Biochemist: Which surface of the target does this antibody Fv cover?

Structural biologist: The target is human Golgi-associated PDZ and coiled-coil motif-containing protein, and the binder lies across several strands and their adjoining loops, a surface with many charged side chains. All structures and binding outcomes here are computational estimates, and none has been measured.

Biochemist: The target sequence is HHHHHHHHHHSSGHIEGRHMENLYFQGIRKVLLLKEDHEGLGISITGGKEHGVPILISEIHPGQPADRCGGLHVGDAILAVNGVNLRDTKHKEAVTILSQQRGEIEFEVVYV

The starting heavy and light chains are VH: EVQLVESGGGLIQPGGSLRLSCAASGLTLDKYILHWVRQAPGKGLEWVSVLYSNGNAFYADSVKGRFTISRNNSKNTLYLQMNSLRAEDTAIYYCARRSPGGLYSWGQGTLVTVSS VL: DIQMTQSPSSVSASVGDRVTITCRASQGIYNELAWYQQKPGKAPQLLIYAASKLQSGVPPRFSGSGSGTDFTLTITSLQPEDFASYYCQQAFSSYGYTFGGGTKVEIK

Computed backbone of the complex, before any changes:
């Protein structure tokens, strides 16, 4: 099931100056999301190990758990979920891991 | 209203075992991220263990291999199985619930004394 | 493990004083830092999370600042109920939530 496939164009925008160095030090965040058992997370993702990029949030679906929690944003890389490392995970593996999470879910994310 | 009540502490000899319980009311434990934190008498706080909602567990290096965090969903109770106890494990043990930002809900603690 | 060095270990102060407590991490932890208050014989209570965000119900005289490795808790006008021990805790590592050594704030 490949409705997530897209052309990714990873370009590192250069943000110069001392202000952007402070952003990098404040980039990684822990975000809690609460969902009911029959809800999805309310996100779409792109990327993965086979594409040479992190797992990235591409959509936040209105009114669903990710939107309601307020702490997740399009462009965030998901580094881990409930202690499961996603830094080196293929796309489909990440979809499976994320879909299996229940209740109170801790995301480790960074905006890149 | 969330309440967490620890029990099972007591006096034990080095090398012994105890199981601590943390009974919850006002929440269903299986949905939440749960911690054990300890405090030796007159000393600071020390993180011991976390149990994530997916069942993943992690431990401080000082207790790895000796302590096991678990829960029983039908009893709505969190446990800490402590084996091979040492004098330095003497502490008040708190259970706590993770909330956005930190450990917001705490029990009153239960005292474990390891002494020969 | 990420080591958290908290100072001072104690401070004597009077009601109305400004009190500043610092916490230093052994490596960068971004803003993943919490502050707790603990009164004798009681469980700790969360004051501040994400370095600077006040927990609901915490008086505005408490504030937190810092990022990276250096963090500060400030009480701008000390009240009688603020005489307690304070702890920082890093929440950066999902498997090592280390605390600082604590700061006891005592009446002068």
């Amino acid at each position: 099931h490949h409705h997530h496939h897209h052309h990714h164009h990873h370009s590192s925008g250069h943000i110069e100056g001392r202000h952007m160095e402070n952003l990098y030090f404040q980039g990684i965040r822990k975000v809690l999301l609460l969902k009911e058992d029959h809800e999805g997370l309310g996100i779409s993702i792109t990327g993965g190990k086979e594409h040479g990029v992190p797992i990235l949030i591409s959509e936040i679906h209105p009114g669903q758990p990710a939107d309601r929690c307020g702490g997740l944003h399009v462009g965030d890389a998901i580094l881990a979920v409930n202690g499961v490392n996603l830094r080196d995970t293929k796309h489909k593996e990440a979809v499976t891991i994320l879909s299996q999470q229940r209740g109170e879910i801790e995301f480790e994310v960074v905006y890149v | 209203e969330v309440q967490l009540v620890e029990s099972g502490g007591g006096l034990i000899q080095p090398g012994g075992s105890l199981r601590l319980s943390c009974a919850a009311s006002g929440l269903t434990l299986d949905k939440y991220i749960l911690h054990w934190v300890r405090q030796a008498p007159g000393k600071g706080l020390e993180w011991v263990s976390v149990l994530y909602s997916n069942g993943n567990a992690f431990y401080a290096d000082s207790v790895k291999g000796r302590f096991t965090i678990s829960r029983n969903n039908s009893k709505n109770t969190l446990y800490l199985q402590m084996n091979s106890l040492r004098a330095e494990d003497t502490a008040i043990y708190y259970c706590a619930r993770r909330s956005p930002g930190g450990l917001y809900s705490w029990g009153q603690g239960t005292l474990v004394t390891v002494s020969s | 493990d990420i080591q958290m060095t908290q100072s001072p270990s104690s401070v004597s102060a009077s009601v109305g004083d400004r009190v500043t407590i610092t916490c230093r991490a052994s490596q960068g932890i971004y803003n993943e830092l919490a502050w707790y208050q603990q009164k004798p014989g009681k469980a700790p209570q969360l004051l501040i999370y994400a370095a600077s965000k006040l927990q609901s119900g915490v008086p505005p005289r408490f504030s937190g600042s810092g990022s990276g490795t250096d963090f500060t808790l400030t009480i701008t006008s000390l009240q009688p109920e603020d005489f307690a021990s304070y702890y920082c805790q890093q929440a950066f590592s999902s498997y090592g939530y280390t605390f600082g050594g604590g700061t006891k704030v005592e009446i002068k």

Numbering is sequential along each chain. I'll label binder residues heavy or light, leave target residues unlabelled, and call the best design so far the template.

Take valine in place of heavy Ser53 and serine in place of light Phe92. The old serine hydrogen-bonds to Asn82 and the Arg102 and Glu104 backbones, while the phenylalanine rests on Ile28 and makes a backbone bond to Lys30. How does this compare with the start?

Structural biologist: Ahead in predicted binding, so it becomes the template. The valine nestles against Arg102 and Glu104, and the new serine bonds to the Ile28 backbone. Light Ser93 now holds Lys30 and light Ser94 reaches Glu108, so the smaller residue may let that loop settle, though either substitution could be responsible.

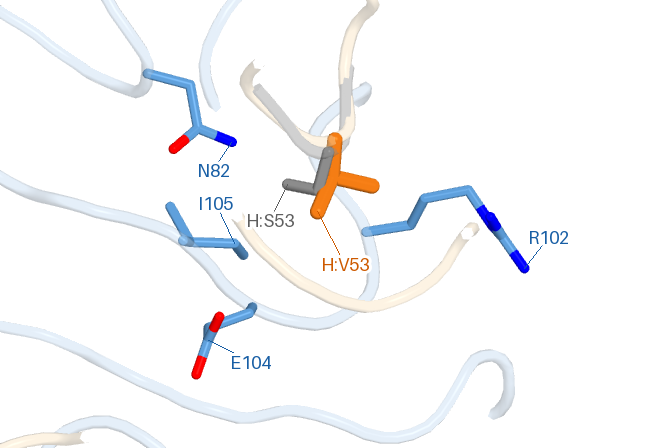
Valine in place of heavy Ser53 near Asn82, Arg102 and Glu104, with the old side chain gray, the new one orange and target residues blue. Only one of the repeated predictions is pictured each time, with dashes for its possible hydrogen bonds; the description keeps to bonds found in a majority of the models.

Biochemist: Heavy Asn54 bonds to Gln101 and the Asn82 backbone, and heavy Phe58 covers Gly83. Do arginine and leucine in their respective places push affinity up or down?

Structural biologist: Down, in the prediction. Arginine shifts to Gln100 and Gln101, giving up Asn82, and leucine makes no lasting contact. Both changes may loosen the hold on the Asn82 loop.

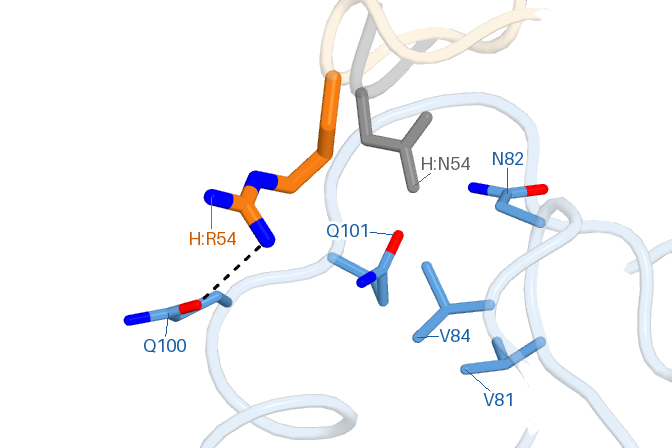
Arginine in place of heavy Asn54, with Asn82, Gln100 and Gln101.

Biochemist: Predict the consequence of tyrosine in place of heavy Asn56, which bonds to the Asn82 backbone, and arginine in place of light Ser94, which bonds to Glu108.

Structural biologist: Weaker engagement is expected. Tyrosine leans on Val84 without the hydrogen bond, and arginine lands near Arg87, where like charges probably repel.

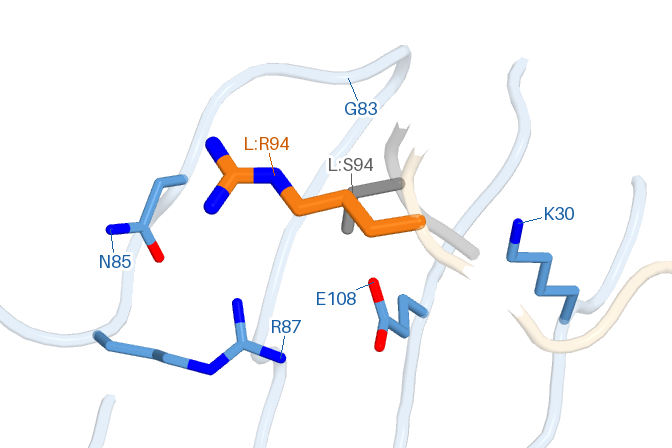
Arginine in place of light Ser94, with Arg87 and Glu108.

Biochemist: Heavy Pro100 sits against Leu32, and light Tyr97 bonds to Glu106. How does glycine in place of the proline, with phenylalanine in place of the tyrosine, stack up?

Structural biologist: Far behind, as modelled, with no reliable binding arrangement. Glycine could slacken the loop, and phenylalanine lacks the hydroxyl for Glu106.

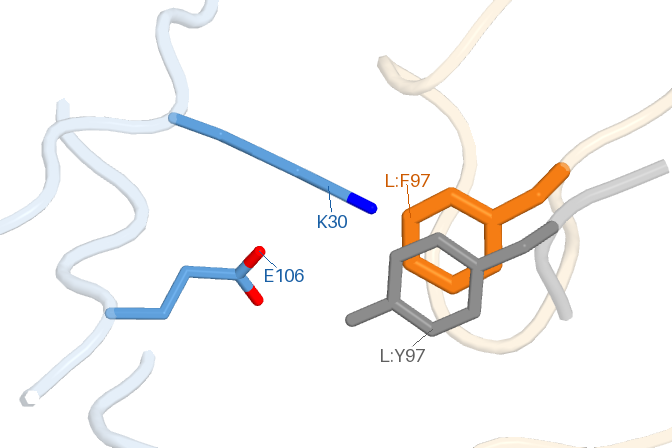
Phenylalanine in place of light Tyr97, with Lys30 and Glu106.

Biochemist: Heavy Ile33 touches Glu104 and Glu106 and makes a backbone bond to Glu104; light Tyr30 touches Arg29. Which way does affinity go with phenylalanine in place of the isoleucine and glycine in place of the tyrosine?

Structural biologist: Sharply down, by prediction, and the binder's placement is uncertain. The new ring may crowd the target strand, while glycine leaves no side chain for Arg29.

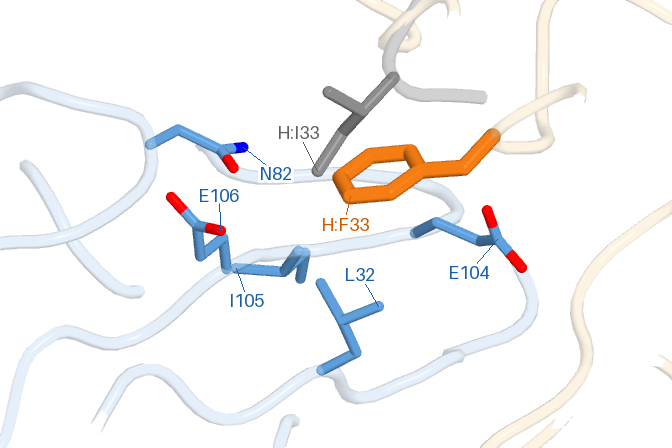
Phenylalanine in place of heavy Ile33, with Glu104, Ile105 and Glu106.

Biochemist: What follows from aspartate in place of heavy Tyr52 and isoleucine in place of heavy Ser99? The tyrosine covers Asn82, Gly83 and Glu106, bonding to the last; the serine grazes Leu32.

Structural biologist: Much weaker predicted engagement, without a trustworthy model of the complex. I suspect the loss of a broad ring and the arrival of negative charge near Glu106, but isoleucine may contribute.

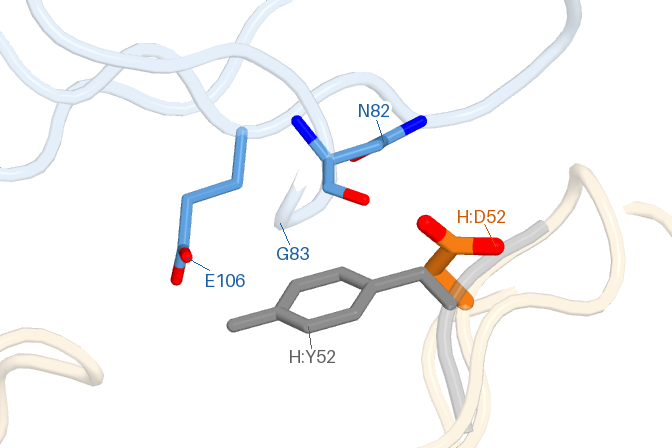
Aspartate in place of heavy Tyr52, laid onto the earlier design's pose, with Asn82, Gly83 and Glu106.

Biochemist: How does tyrosine in place of heavy Val53, with isoleucine in place of heavy Pro100, compare? The valine touches Arg102 and Glu104, the proline Leu32.

Structural biologist: The calculation puts it far behind and finds no convincing fit. Tyrosine may be too large there, and the loop may need proline's rigidity.

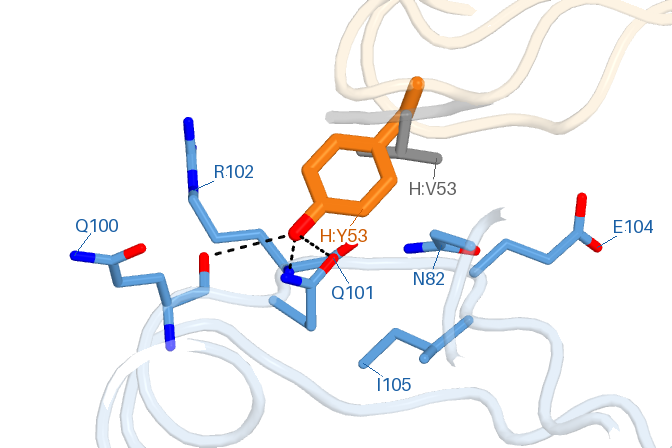
Tyrosine in place of heavy Val53, with Asn82, Arg102 and Glu104.

Biochemist: Take valine in place of heavy Phe58, over Gly83, and tryptophan in place of light Ala91, whose backbone bonds to Lys30. Up or down?

Structural biologist: Up by a large predicted margin, making this the template. Valine has no stable contact and tryptophan only brushes Lys30 and Glu106, which hardly explains the gain. Elsewhere, heavy Lys31 gains Arg102 and a salt bridge to Asp37, and heavy Arg98 bonds to the Lys30 backbone, so the loops may be seated better.

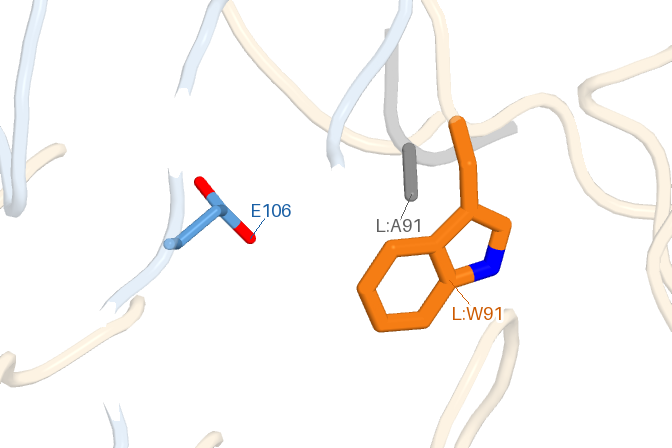
Tryptophan in place of light Ala91, with Glu106.

Biochemist: What would you expect from arginine in place of heavy Tyr32, which lies against Glu104, and alanine in place of light Gln27, which has no regular partner?

Structural biologist: Stronger predicted engagement, and both are carried forward. Arginine still lies against Glu104, and alanine stays clear of the target. Positive charge beside a glutamate plausibly helps, although no salt bridge appears.

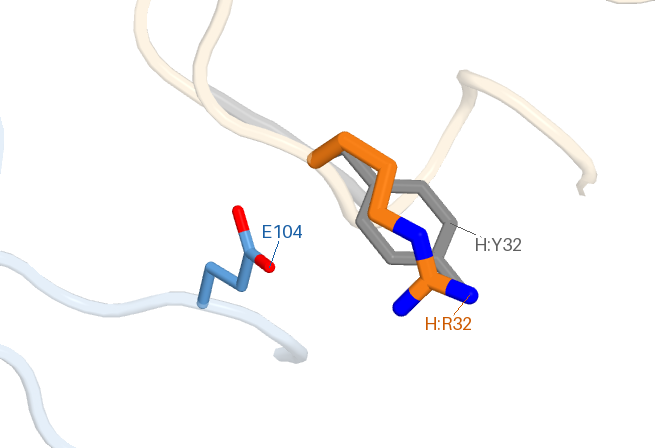
Arginine in place of heavy Tyr32, with Glu104.

Biochemist: Light Tyr30 touches Gln26 and Arg29, and light Ser94 bonds to Arg87 and Glu108. How do glutamine and tyrosine in their respective places stack up?

Structural biologist: Roughly level in the prediction, so the template stays. Glutamine keeps Arg29 and bonds to the Gly27 backbone; tyrosine meets Arg87 and Phe25, with a backbone bond to the latter. These may offset the lost serine bonds. Phe25 through Gly27 appear to belong to a purification tag, so I'd be wary of relying on them.

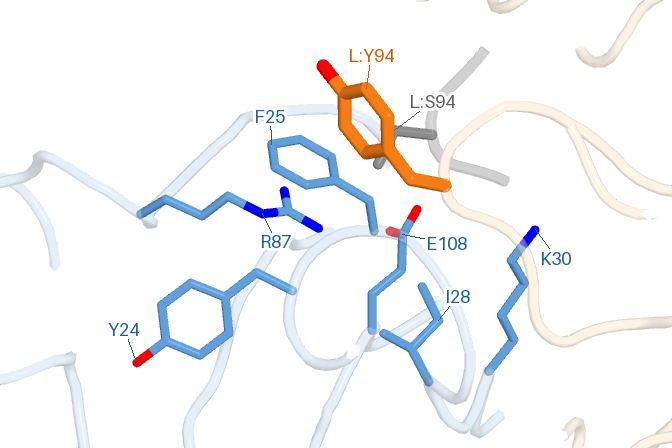
Tyrosine in place of light Ser94, with Phe25, Arg87 and Glu108.

Biochemist: Does affinity rise or fall with tyrosine back in place of heavy Arg32 and threonine in place of heavy Val53? Both old residues touch Glu104, and the valine also Arg102.

Structural biologist: It is predicted to fall. Tyrosine keeps Glu104, and threonine makes hydrogen bonds like the original serine's, but heavy Asp30 and heavy Lys31 lose Arg102. That fits a preference for arginine, valine or both.

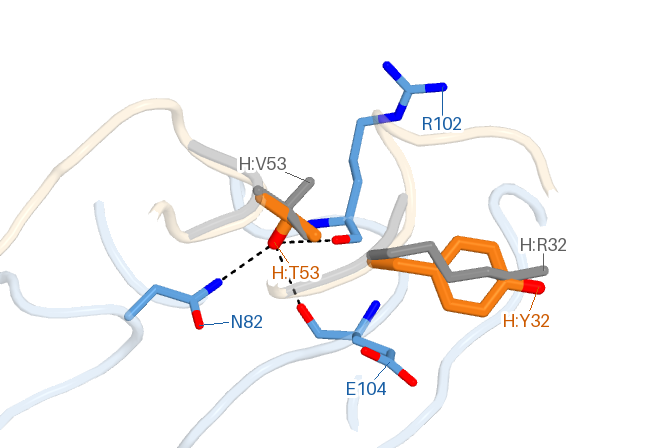
Threonine in place of heavy Val53 and tyrosine in place of heavy Arg32, with Asn82, Arg102 and Glu104.

Biochemist: Predict the effect of threonine in place of both light Ser92, bonded to the Ile28 backbone, and light Ser94, bonded to Arg87 and Glu108.

Structural biologist: Much weaker engagement, as computed. The threonines touch Ile28 and Glu108 without those bonds, and light Glu32 loses the Lys30 backbone, although heavy Arg32 gains a salt bridge to Glu104. The added methyl groups may turn the hydroxyls away from their partners.

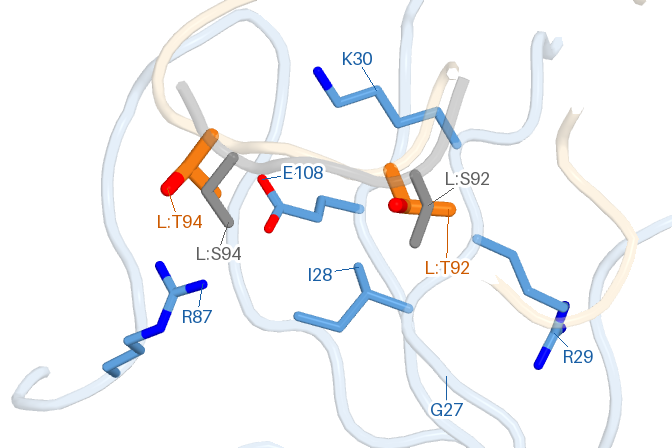
Threonine in place of light Ser92 and light Ser94, with Ile28, Arg87 and Glu108.

Biochemist: Heavy Arg98 salt-bridges to Glu106, touches Leu32 and bonds to the Lys30 backbone; light Ser93 makes a backbone bond to Lys30. How do asparagine and aspartate in their respective places compare?

Structural biologist: Behind the template, in the model. Aspartate keeps the backbone bond, but asparagine manages only a hydrogen bond to Glu106. Arginine's charge and reach are probably missed.

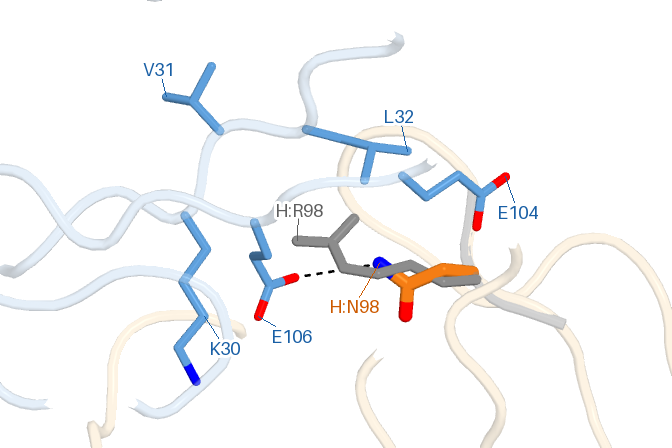
Asparagine in place of heavy Arg98, with Lys30, Leu32 and Glu106.

Biochemist: And phenylalanine in place of that same heavy Arg98, with aspartate in place of heavy Ser99, which skims Leu32? Up or down?

Structural biologist: Predicted affinity drops steeply. Phenylalanine keeps only Leu32, aspartate finds no partner, and heavy Ile33 loses Glu106. Removing positive charge and adding negative charge likely suits these glutamates poorly.

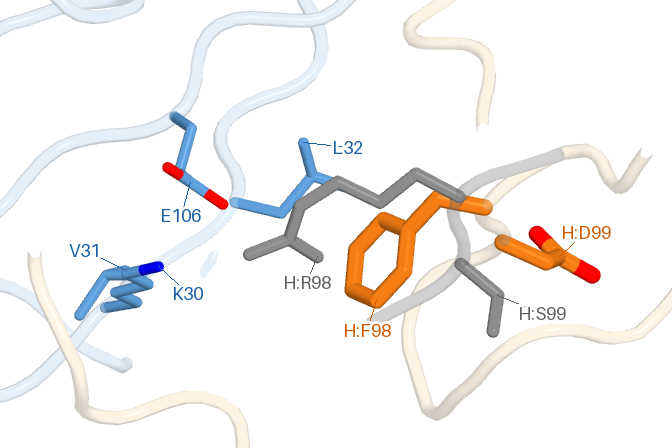
Phenylalanine in place of heavy Arg98 and aspartate in place of heavy Ser99, with Lys30, Leu32 and Glu106.

Biochemist: What comes of histidine in place of both heavy Arg32, against Glu104, and heavy Ile33, which runs along Glu104 to Glu106 with its backbone bond?

Structural biologist: Far weaker engagement is expected. Heavy His32 scarcely reaches Glu104. Heavy His33 bonds to Asn82 and the Glu104 backbone but leaves Ile105 and Glu106. The salt bridges from heavy Asp30 to Arg102 and heavy Lys31 to Asp37 also go, suggesting a displaced loop.

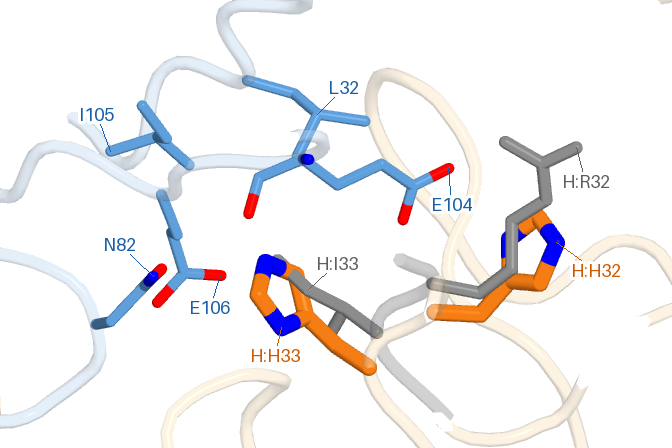
Histidine in place of heavy Ile33 and heavy Arg32, with Asn82, Glu104 and Glu106.

Biochemist: How does phenylalanine in place of that heavy Ile33 fare with glutamine in place of heavy Tyr52, which spans Asn82, Gly83 and Glu106?

Structural biologist: Far behind in the prediction, with no dependable placement. Both old residues touch Glu106, so that shared patch may be disrupted, but I can't divide the blame.

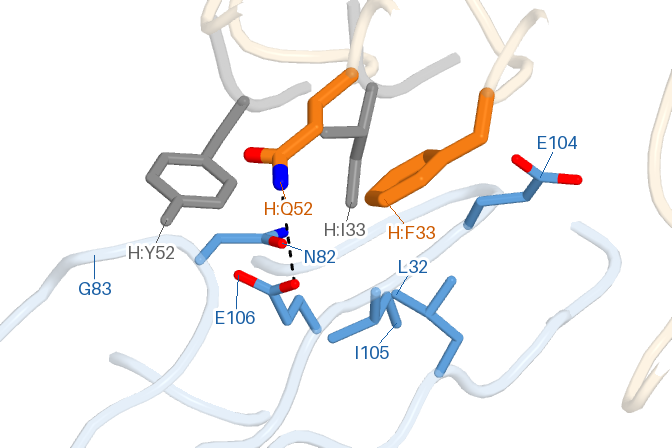
Phenylalanine in place of heavy Ile33 and glutamine in place of heavy Tyr52, with Asn82, Glu104 and Glu106.

Biochemist: Take arginine in place of both heavy Asn54, bonded to Gln101 and the Asn82 backbone, and light Gly28, just touching Gly27. Which way does affinity move?

Structural biologist: Down, as modelled. The light arginine engages Phe25, while the heavy one bonds to the Gln100 backbone and lies against Arg102. Again it abandons Asn82, which suggests the shorter asparagine fits better.

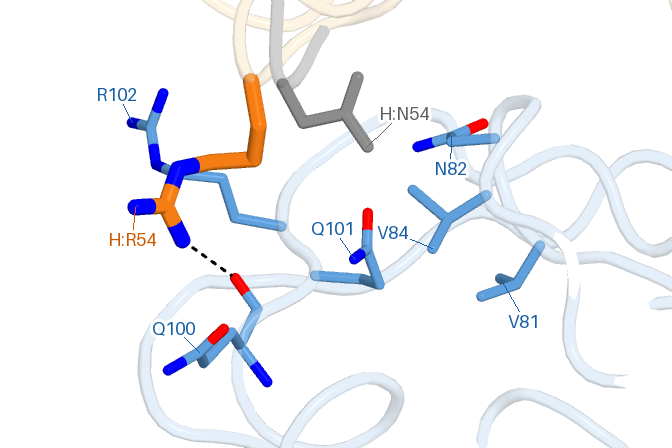
Arginine in place of heavy Asn54, with Asn82, Gln100 and Arg102.

Biochemist: Predict the result of tryptophan in place of light Glu32, which touches Arg29 and bonds to the Lys30 backbone, and glutamate in place of light Ser92, bonded to the Ile28 backbone.

Structural biologist: Much weaker computed engagement. Glutamate keeps the Ile28 bond and tryptophan keeps Arg29, but the latter loses Lys30. Light Tyr30 also loses Arg29, and light Ser94 loses Arg87. Extra bulk, and less negative charge beside Arg29, could explain it.

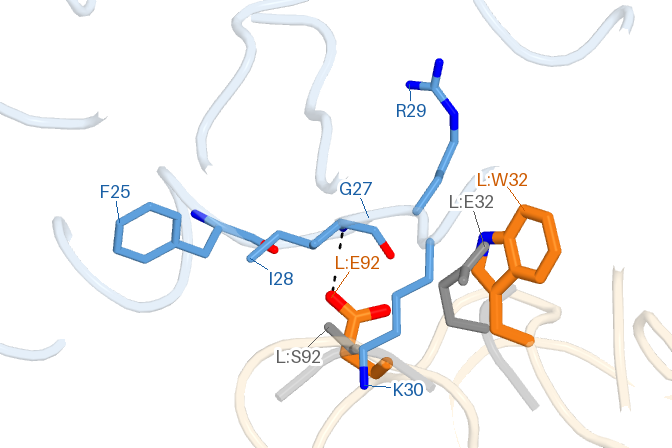
Glutamate in place of light Ser92 and tryptophan in place of light Glu32, with Ile28, Arg29 and Lys30.

Biochemist: Which design is best overall?

Structural biologist: The one carrying heavy Arg32, Val53 and Val58 with light Ala27, Trp91 and Ser92. Its predicted binding is far better than the start's, and its interface is modelled with confidence.

Its sequences are VH: EVQLVESGGGLIQPGGSLRLSCAASGLTLDKRILHWVRQAPGKGLEWVSVLYVNGNAVYADSVKGRFTISRNNSKNTLYLQMNSLRAEDTAIYYCARRSPGGLYSWGQGTLVTVSS VL: DIQMTQSPSSVSASVGDRVTITCRASAGIYNELAWYQQKPGKAPQLLIYAASKLQSGVPPRFSGSGSGTDFTLTITSLQPEDFASYYCQQWSSSYGYTFGGGTKVEIK

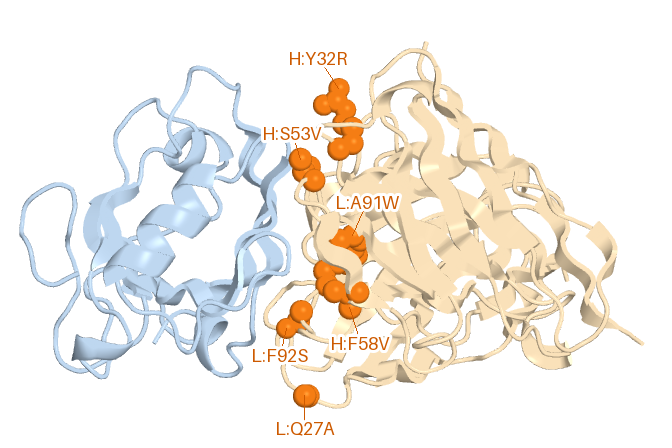
The whole final complex, with the target pale blue, the binder pale orange and side chains that differ from the start as orange spheres.

Biochemist: So what does this target want from a binder?

Structural biologist: Substitutions came in pairs, so individual preferences are inferences. The predictions favor positive charge around Glu104 and Glu106, from heavy Arg32, Arg97 and Arg98, with aliphatic heavy Ile33 along that strand and the hydroxyls of heavy Tyr52 and light Tyr97 at Glu106. Nearby, they favor heavy Asp30 and Lys31 pairing with Arg102 and Asp37, compact heavy Val53, short amides at heavy 54 and 56 for the Asn82 backbone, and heavy Pro100 against Leu32.

On the light chain, they favor Glu32 and small serines at 92 and 94 for hydrogen bonding, though tyrosine at 94 is tolerated alongside glutamine at 30. Light Trp91 with heavy Val58 is worth keeping despite little direct contact. They argue against rings at heavy 33 or 53, replacing heavy Tyr52 or Pro100, removing the charge at heavy 98, and placing arginine beside the target's Arg87.